# Point mutations in a nanobody against an actinomycete protein

The target was a pyridoxamine 5'-phosphate oxidase N-terminal domain-containing protein from Actinomycetes.

Target sequence: MKDWNDAARLFSTTAVAHLATLQPDGAPQVVPLWIDRHGDDALVLFSGAGSRKDRNITRDARVALSITAPDDPYVMAAVRGTVVERVEGEAGMALIDGLSQKYAGKPYGVREGLVAFIIRPTSWWSHDYGDAG

Starting nanobody, numbered sequentially along the chain: QVQLVESGGGLVQAGGSLRLSCAASGATFIIFAFTWFRQAPGKEREFVAAVETIGGTTTYLPSVKGRFTISRDNAKNTVYLQMSSLKPEDTAVYYCGGIPINNYDGDYKPNYWGQGTQVTVSS

Folding the sequences together gives this model.
Amino acid sequence: MKDWNDAARLFSTTAVAHLATLQPDGAPQVVPLWIDRHGDDALVLFSGAGSRKDRNITRDARVALSITAPDDPYVMAAVRGTVVERVEGEAGMALIDGLSQKYAGKPYGVREGLVAFIIRPTSWWSHDYGDAG
Amino acid sequence: QVQLVESGGGLVQAGGSLRLSCAASGATFIIFAFTWFRQAPGKEREFVAAVETIGGTTTYLPSVKGRFTISRDNAKNTVYLQMSSLKPEDTAVYYCGGIPINNYDGDYKPNYWGQGTQVTVSS
Repeated sequence: MKDWNDAARLFSTTAVAHLATLQPDGAPQVVPLWIDRHGDDALVLFSGAGSRKDRNITRDARVALSITAPDDPYVMAAVRGTVVERVEGEAGMALIDGLSQKYAGKPYGVREGLVAFIIRPTSWWSHDYGDAG
Repeated sequence: QVQLVESGGGLVQAGGSLRLSCAASGATFIIFAFTWFRQAPGKEREFVAAVETIGGTTTYLPSVKGRFTISRDNAKNTVYLQMSSLKPEDTAVYYCGGIPINNYDGDYKPNYWGQGTQVTVSS
């Protein structure tokens, strides 16, 4: 079993991740988004309240993520997980601002109508040939 | 807040060319895709083109593919629609739209809109 810290490393970078959620008919939907690590053992992302992502997650909390380093397509990670928190209000906005600071160096430009999600990973893998030589 | 302001519309003869501009301001760093839509009199607003800010992928309405080109100037925060081989059927109000990255749901459905610019193609 690979260490979570190895799989999670790319999620703390500015690489764009792809999130898979389950639609009402069970088909997957995949979209790009910003993401980050949350504490030692979770991931955090956000979306518009009432968005398709929000509705899909609310109906079925199972999600999957893929991420690839921009400079090397063989440096990559994938995660399966379950959304365990939906965070609104000031607490949610603080998480979103943290993500915006990472990707864009400034607080997020939209101040309402957003929700953050905390994801508990259930399985993962990663590949990194180019690390530490 | 993201603000979008279109310009460059006008009257042009069939077969002619016109370039529309969309100046973006405010929190533009959140935008994953910029779009052009159009609305002809008595019709619903119709997707025309999109450009994604990551990777530069473009998508076009089939009836304009090969005639219209969407492009983006990052330094000026401006999106363009270069229109050529214009037809009377292209007559419409053209709208610029913007989609924030974490609001993107797999469809080009803008959360931000400009006020529109009129394009009229005479026969």

All structures and binding outcomes described here were predicted by computer, and none was measured.

## Gly106Val

Gly106Val caused a large predicted loss against the starting nanobody, which remained the template (the best design so far). This CDR3 glycine had only grazed the target's Gln29 and Val31, and the mutant could not be placed reliably. The loop may need glycine's small size or backbone freedom here.

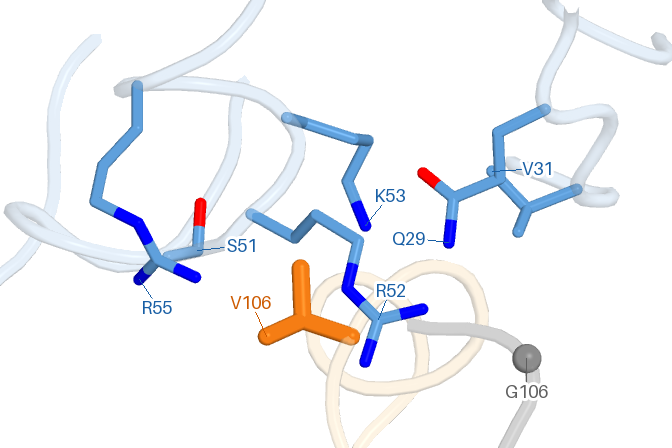
Gly106Val laid onto the earlier design's pose near target Gln29, Val31 and Arg52, with the old side chain gray, the new one orange and target residues blue. The close-ups each come from a single predicted structure, whose polar contacts are dashed; the discussion ignores those that don't recur across predictions.

## Tyr104Thr

Predicted affinity fell sharply with Tyr104Thr. In CDR3, the tyrosine had rested against target Val31 and Pro32 while its backbone hydrogen-bonded to Lys53. The mutant's binding mode was uncertain, but threonine is probably too short to cover that nonpolar patch.

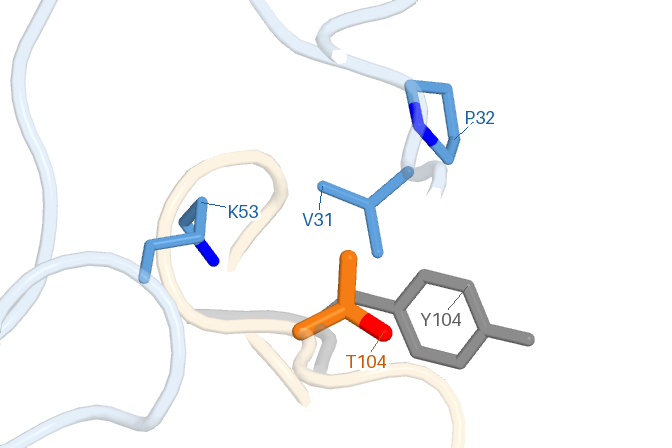
Tyr104Thr with target Val31, Pro32 and Lys53.

## Ile101Pro

Ile101Pro underperformed the template in silico. The CDR3 isoleucine had lain against target Leu33 and Trp34. Proline kept Trp34 and added packing and a backbone hydrogen bond with Tyr108, but left Leu33. The binder's Gln1 and Ala27 also lost target Gly109, and these losses apparently outweighed the additions.

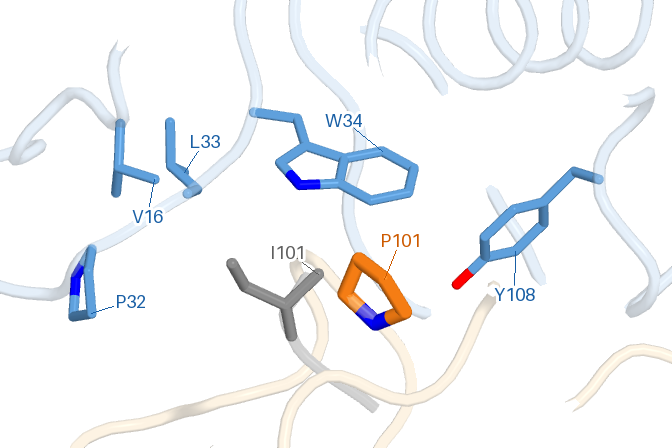
Ile101Pro with target Leu33, Trp34 and Tyr108.

## Ile30Thr

Ile30Thr left predicted affinity about level, and the template stayed. In CDR1, isoleucine had leaned on target Tyr108, whereas the smaller, more polar threonine only brushed Trp34. That packing seemed to contribute little in this template.

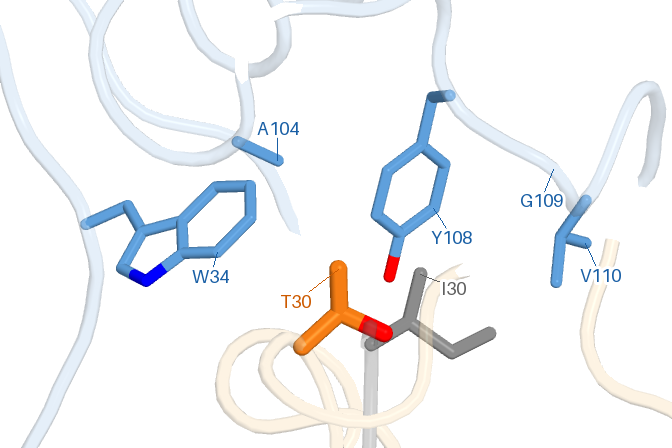
Ile30Thr with target Trp34 and Tyr108.

## Ile101Phe

Ile101Phe brought a predicted loss. The aromatic ring kept target Trp34 and reached Val16 and Pro32, but gave up Leu33. The binder's Asn103 also lost its hydrogen bond to the target's Gly48 backbone. Like proline, phenylalanine is nonpolar, so shape probably mattered here as well as hydrophobicity.

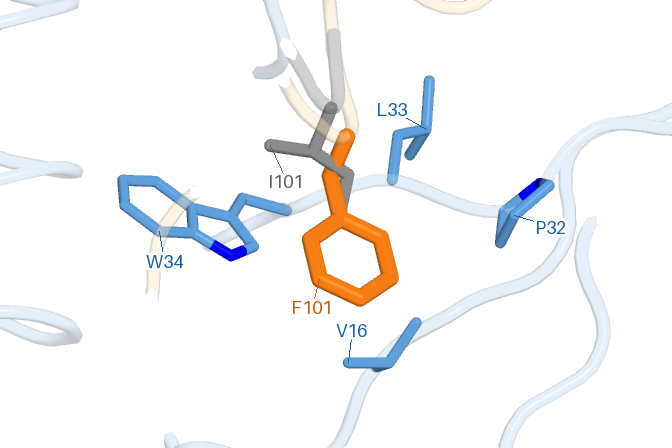
Ile101Phe with target Val16, Pro32, Leu33 and Trp34.

## Asn103Leu

Asn103Leu outperformed the template in silico and replaced it. The CDR3 asparagine had hydrogen-bonded to the backbone of target Gly48, whereas leucine settled against Ser47. The binder's Ile101 added contacts with target Val16 and Pro32, Ile30 moved from Tyr108 to Trp34, and Gln1 and Ala27 lost Gly109. Nonpolar packing may be worth more here than a hydrogen bond that water could equally supply.

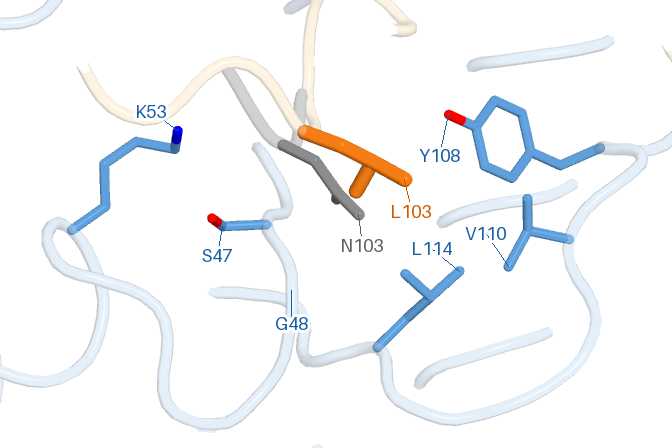
Asn103Leu with target Ser47, Gly48, Val110 and Leu114.

## Pro100Ser

With Pro100Ser, predicted affinity fell below that of the new template. This CDR3 proline had made only glancing contact with target Tyr108. Serine formed a hydrogen bond to that residue, but the salt bridge between the binder's Asp107 and target Arg52 disappeared. A small polar residue may support the loop less well than proline's ring.

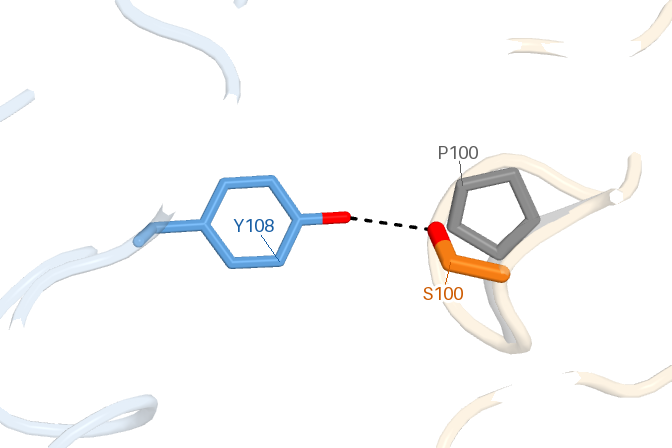
Pro100Ser with target Tyr108.

## Phe29Tyr

Phe29Tyr produced a large predicted gain and joined Asn103Leu in the template. The CDR1 ring kept its contacts with target Ala104 and Lys106, and the mutant added a hydrogen bond to the backbone of Pro107, presumably through the new hydroxyl.

The binder's Ile30 shifted from target Trp34 to Tyr108 and Gly109, while Ile101 left Val16 and Pro32 and formed a backbone hydrogen bond with Tyr108. Adding a polar anchor without sacrificing packing probably seated the nanobody better against this target loop.

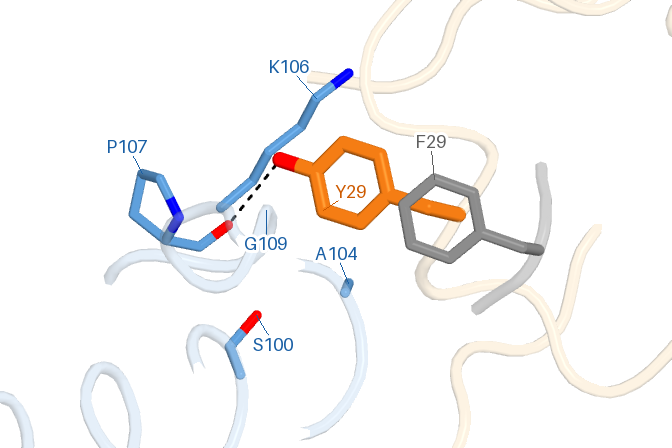
Phe29Tyr with target Ala104, Lys106 and Pro107.

## Asn102Ser

Asn102Ser underperformed the updated template by a wide margin in silico. The CDR3 asparagine had nestled against target Leu33, Trp34 and Phe46, hydrogen-bonding to the backbones of Trp34 and Phe46, while its own backbone bonded to Ser47 and Lys53. Serine retained only the Trp34 bond and the Phe46 packing, and the binder's Tyr29 lost its bond to target Pro107. A short hydroxyl apparently could not bridge the site as the amide had.

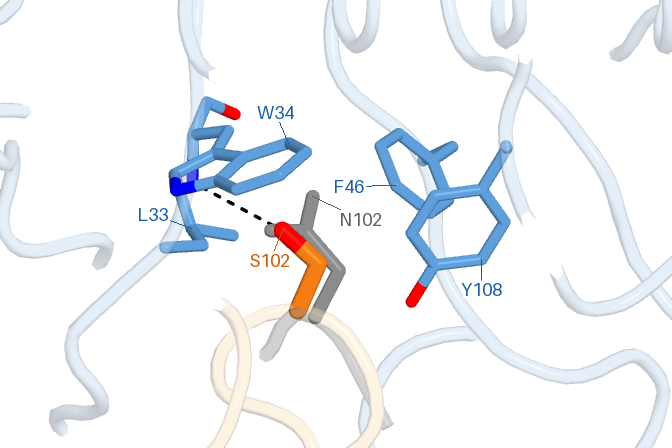
Asn102Ser with target Leu33, Trp34 and Phe46.

## Leu103Ser

Predicted affinity dropped steeply with Leu103Ser. In the current template, leucine fitted against target Ser47, Val110 and Leu114. Serine merely skimmed Lys53, and the binder's Ile101 lost its backbone bond to target Tyr108. Together with the asparagine result, this suggested that the largely nonpolar patch prefers a hydrophobic partner.

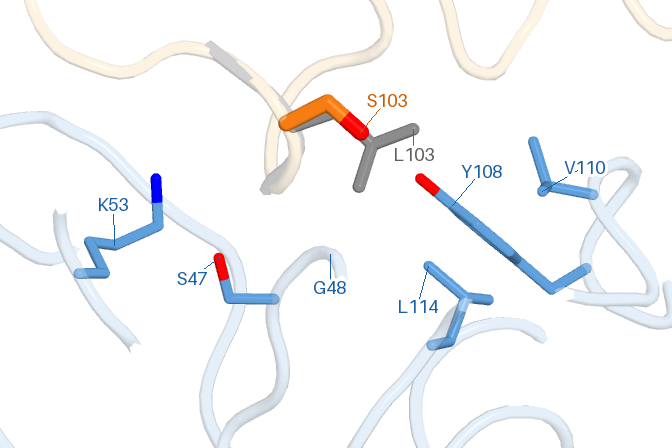
Leu103Ser with target Ser47, Lys53, Val110 and Leu114.

## Gly106Leu

Gly106Leu led to a predicted loss. Leucine made fuller contact with target Gln29 and Val31 than glycine had, but the binder's neighboring acidic residues suffered. Asp105 lost its packing with target Ser51 and its bond to the Lys53 backbone, and Asp107 lost its salt bridge to Arg52. As with valine, adding a side chain may have distorted this part of CDR3.

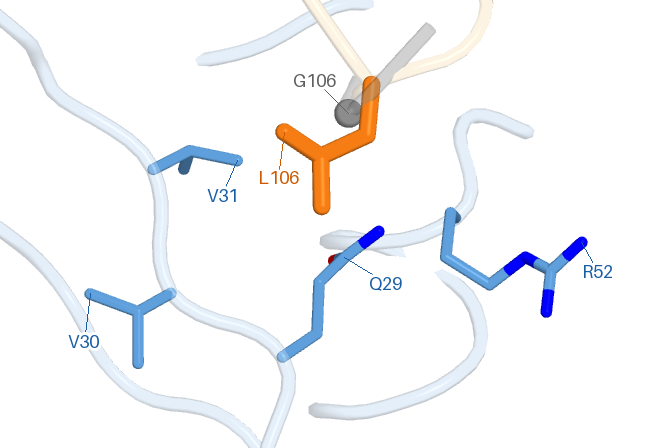
Gly106Leu with target Gln29, Val31 and Arg52.

## Asn102Trp

The Asn102Trp mutant fell far below the template in predicted affinity. No dependable binding mode emerged, so its contacts were unknown. The bulky indole probably could neither fit among target Leu33, Trp34 and Phe46 nor reproduce the amide's hydrogen bonds.

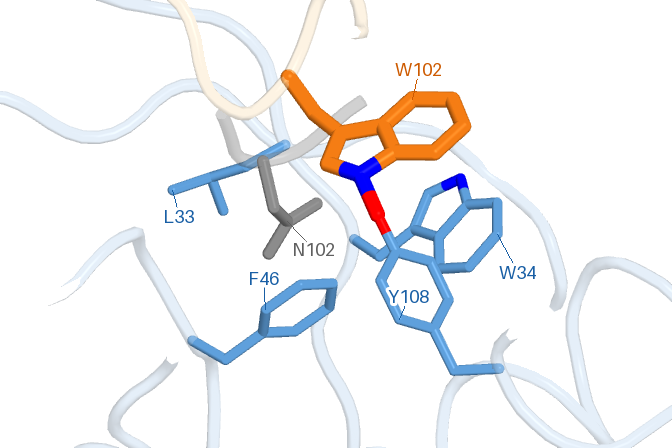
Asn102Trp with target Leu33, Trp34 and Phe46.

## Pro100Tyr

Pro100Tyr performed about as well as the template in silico and was not carried forward. In this template proline touched target Val110, and tyrosine did the same. The binder's Leu103 lost Val110, and backbone bonds from Asn102 to target Lys53 and from Asp105 to Arg52 disappeared. The contacts did not explain why these losses were tolerated, but proline itself appeared replaceable.

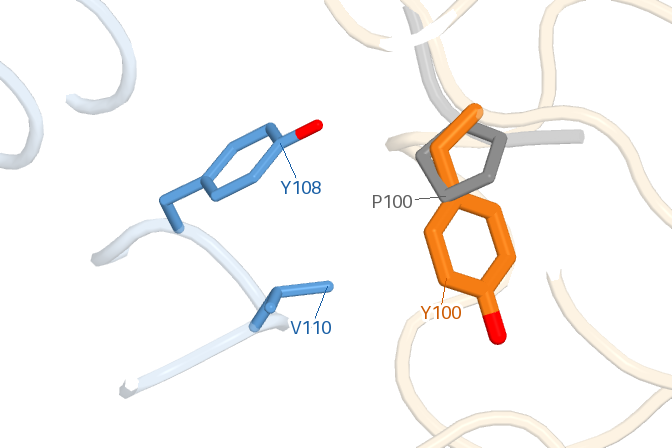
Pro100Tyr with target Tyr108 and Val110.

## Pro100Arg

A large predicted loss followed Pro100Arg. Arginine traded proline's packing against target Val110 for faint contact with Tyr108 and Val110. In the binder's CDR1, Tyr29 lost its bond to target Pro107, and Ile30 lost Tyr108 and Gly109. Across the residues tried, this position seemed to prefer a ring with nonpolar surface to a small polar or flexible charged side chain.

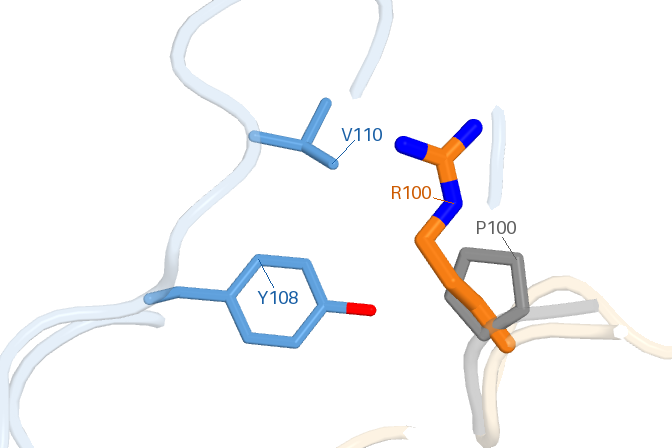
Pro100Arg with target Tyr108 and Val110.

## Asn102Pro

Asn102Pro heavily underperformed the template in silico, and its position on the target was left unresolved. Proline lacks both the side-chain amide that had likely engaged the target's Trp34 and Phe46 backbones and a backbone NH. It also restricts the loop's shape, so several causes were plausible.

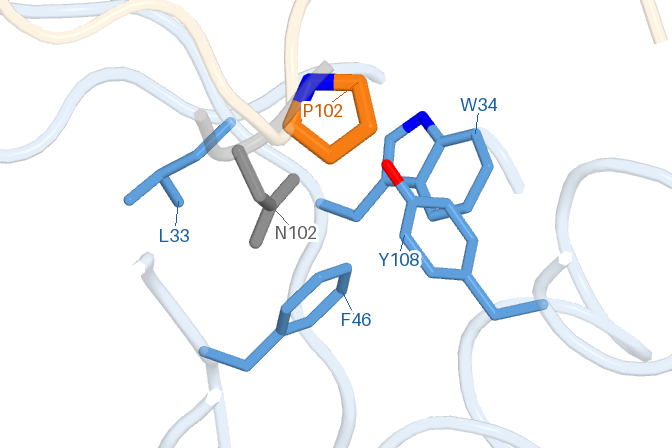
Asn102Pro with target Leu33, Trp34 and Phe46.

## The final design

The best design was Phe29Tyr/Asn103Leu, which showed a large predicted gain over the starting nanobody and a confidently modelled interface.

Final sequence: QVQLVESGGGLVQAGGSLRLSCAASGATYIIFAFTWFRQAPGKEREFVAAVETIGGTTTYLPSVKGRFTISRDNAKNTVYLQMSSLKPEDTAVYYCGGIPINLYDGDYKPNYWGQGTQVTVSS

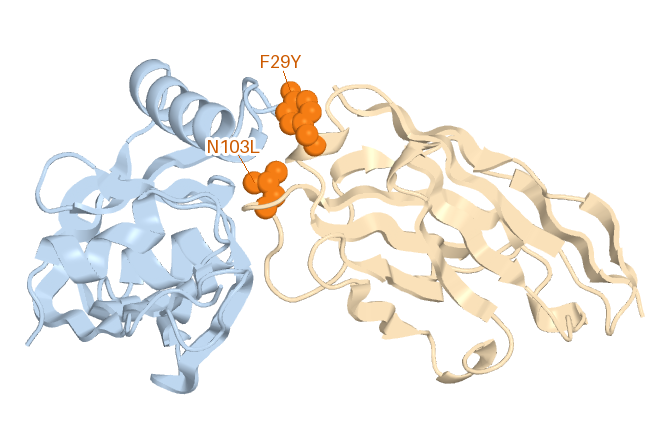
The whole final complex, with the target pale blue, the binder pale orange and the side chains at Phe29Tyr/Asn103Leu as orange spheres.

## What this target wants from a binder

The predictions favored an interface carried mainly by CDR3. At its center, the binder's Asn102 supplied a compact amide for hydrogen bonds to the target's Trp34 and Phe46 backbones. Hydrophobic packing surrounded it: Ile101 against target Leu33 and Trp34, Leu103 against Ser47, Val110 and Leu114, and Tyr104 against Val31 and Pro32. In CDR1, the predictions favored tyrosine at position 29, which both packed and reached the target's Pro107 backbone.

The binder's Asp105 and Asp107 formed salt bridges with target Lys53 and Arg52, respectively. Acidic side chains look appropriate there, although neither was mutated. Binder position 30 tolerated threonine in the starting template, and position 100 accepted proline or tyrosine.

The predictions argued against replacing the binder's Asn102, adding a side chain at Gly106, shrinking Tyr104, or putting small polar residues at 103. They also disfavored proline or phenylalanine at 101 and serine or arginine at 100. A new contact was not enough by itself, since several mutants gained one locally, lost others elsewhere and fell in predicted affinity.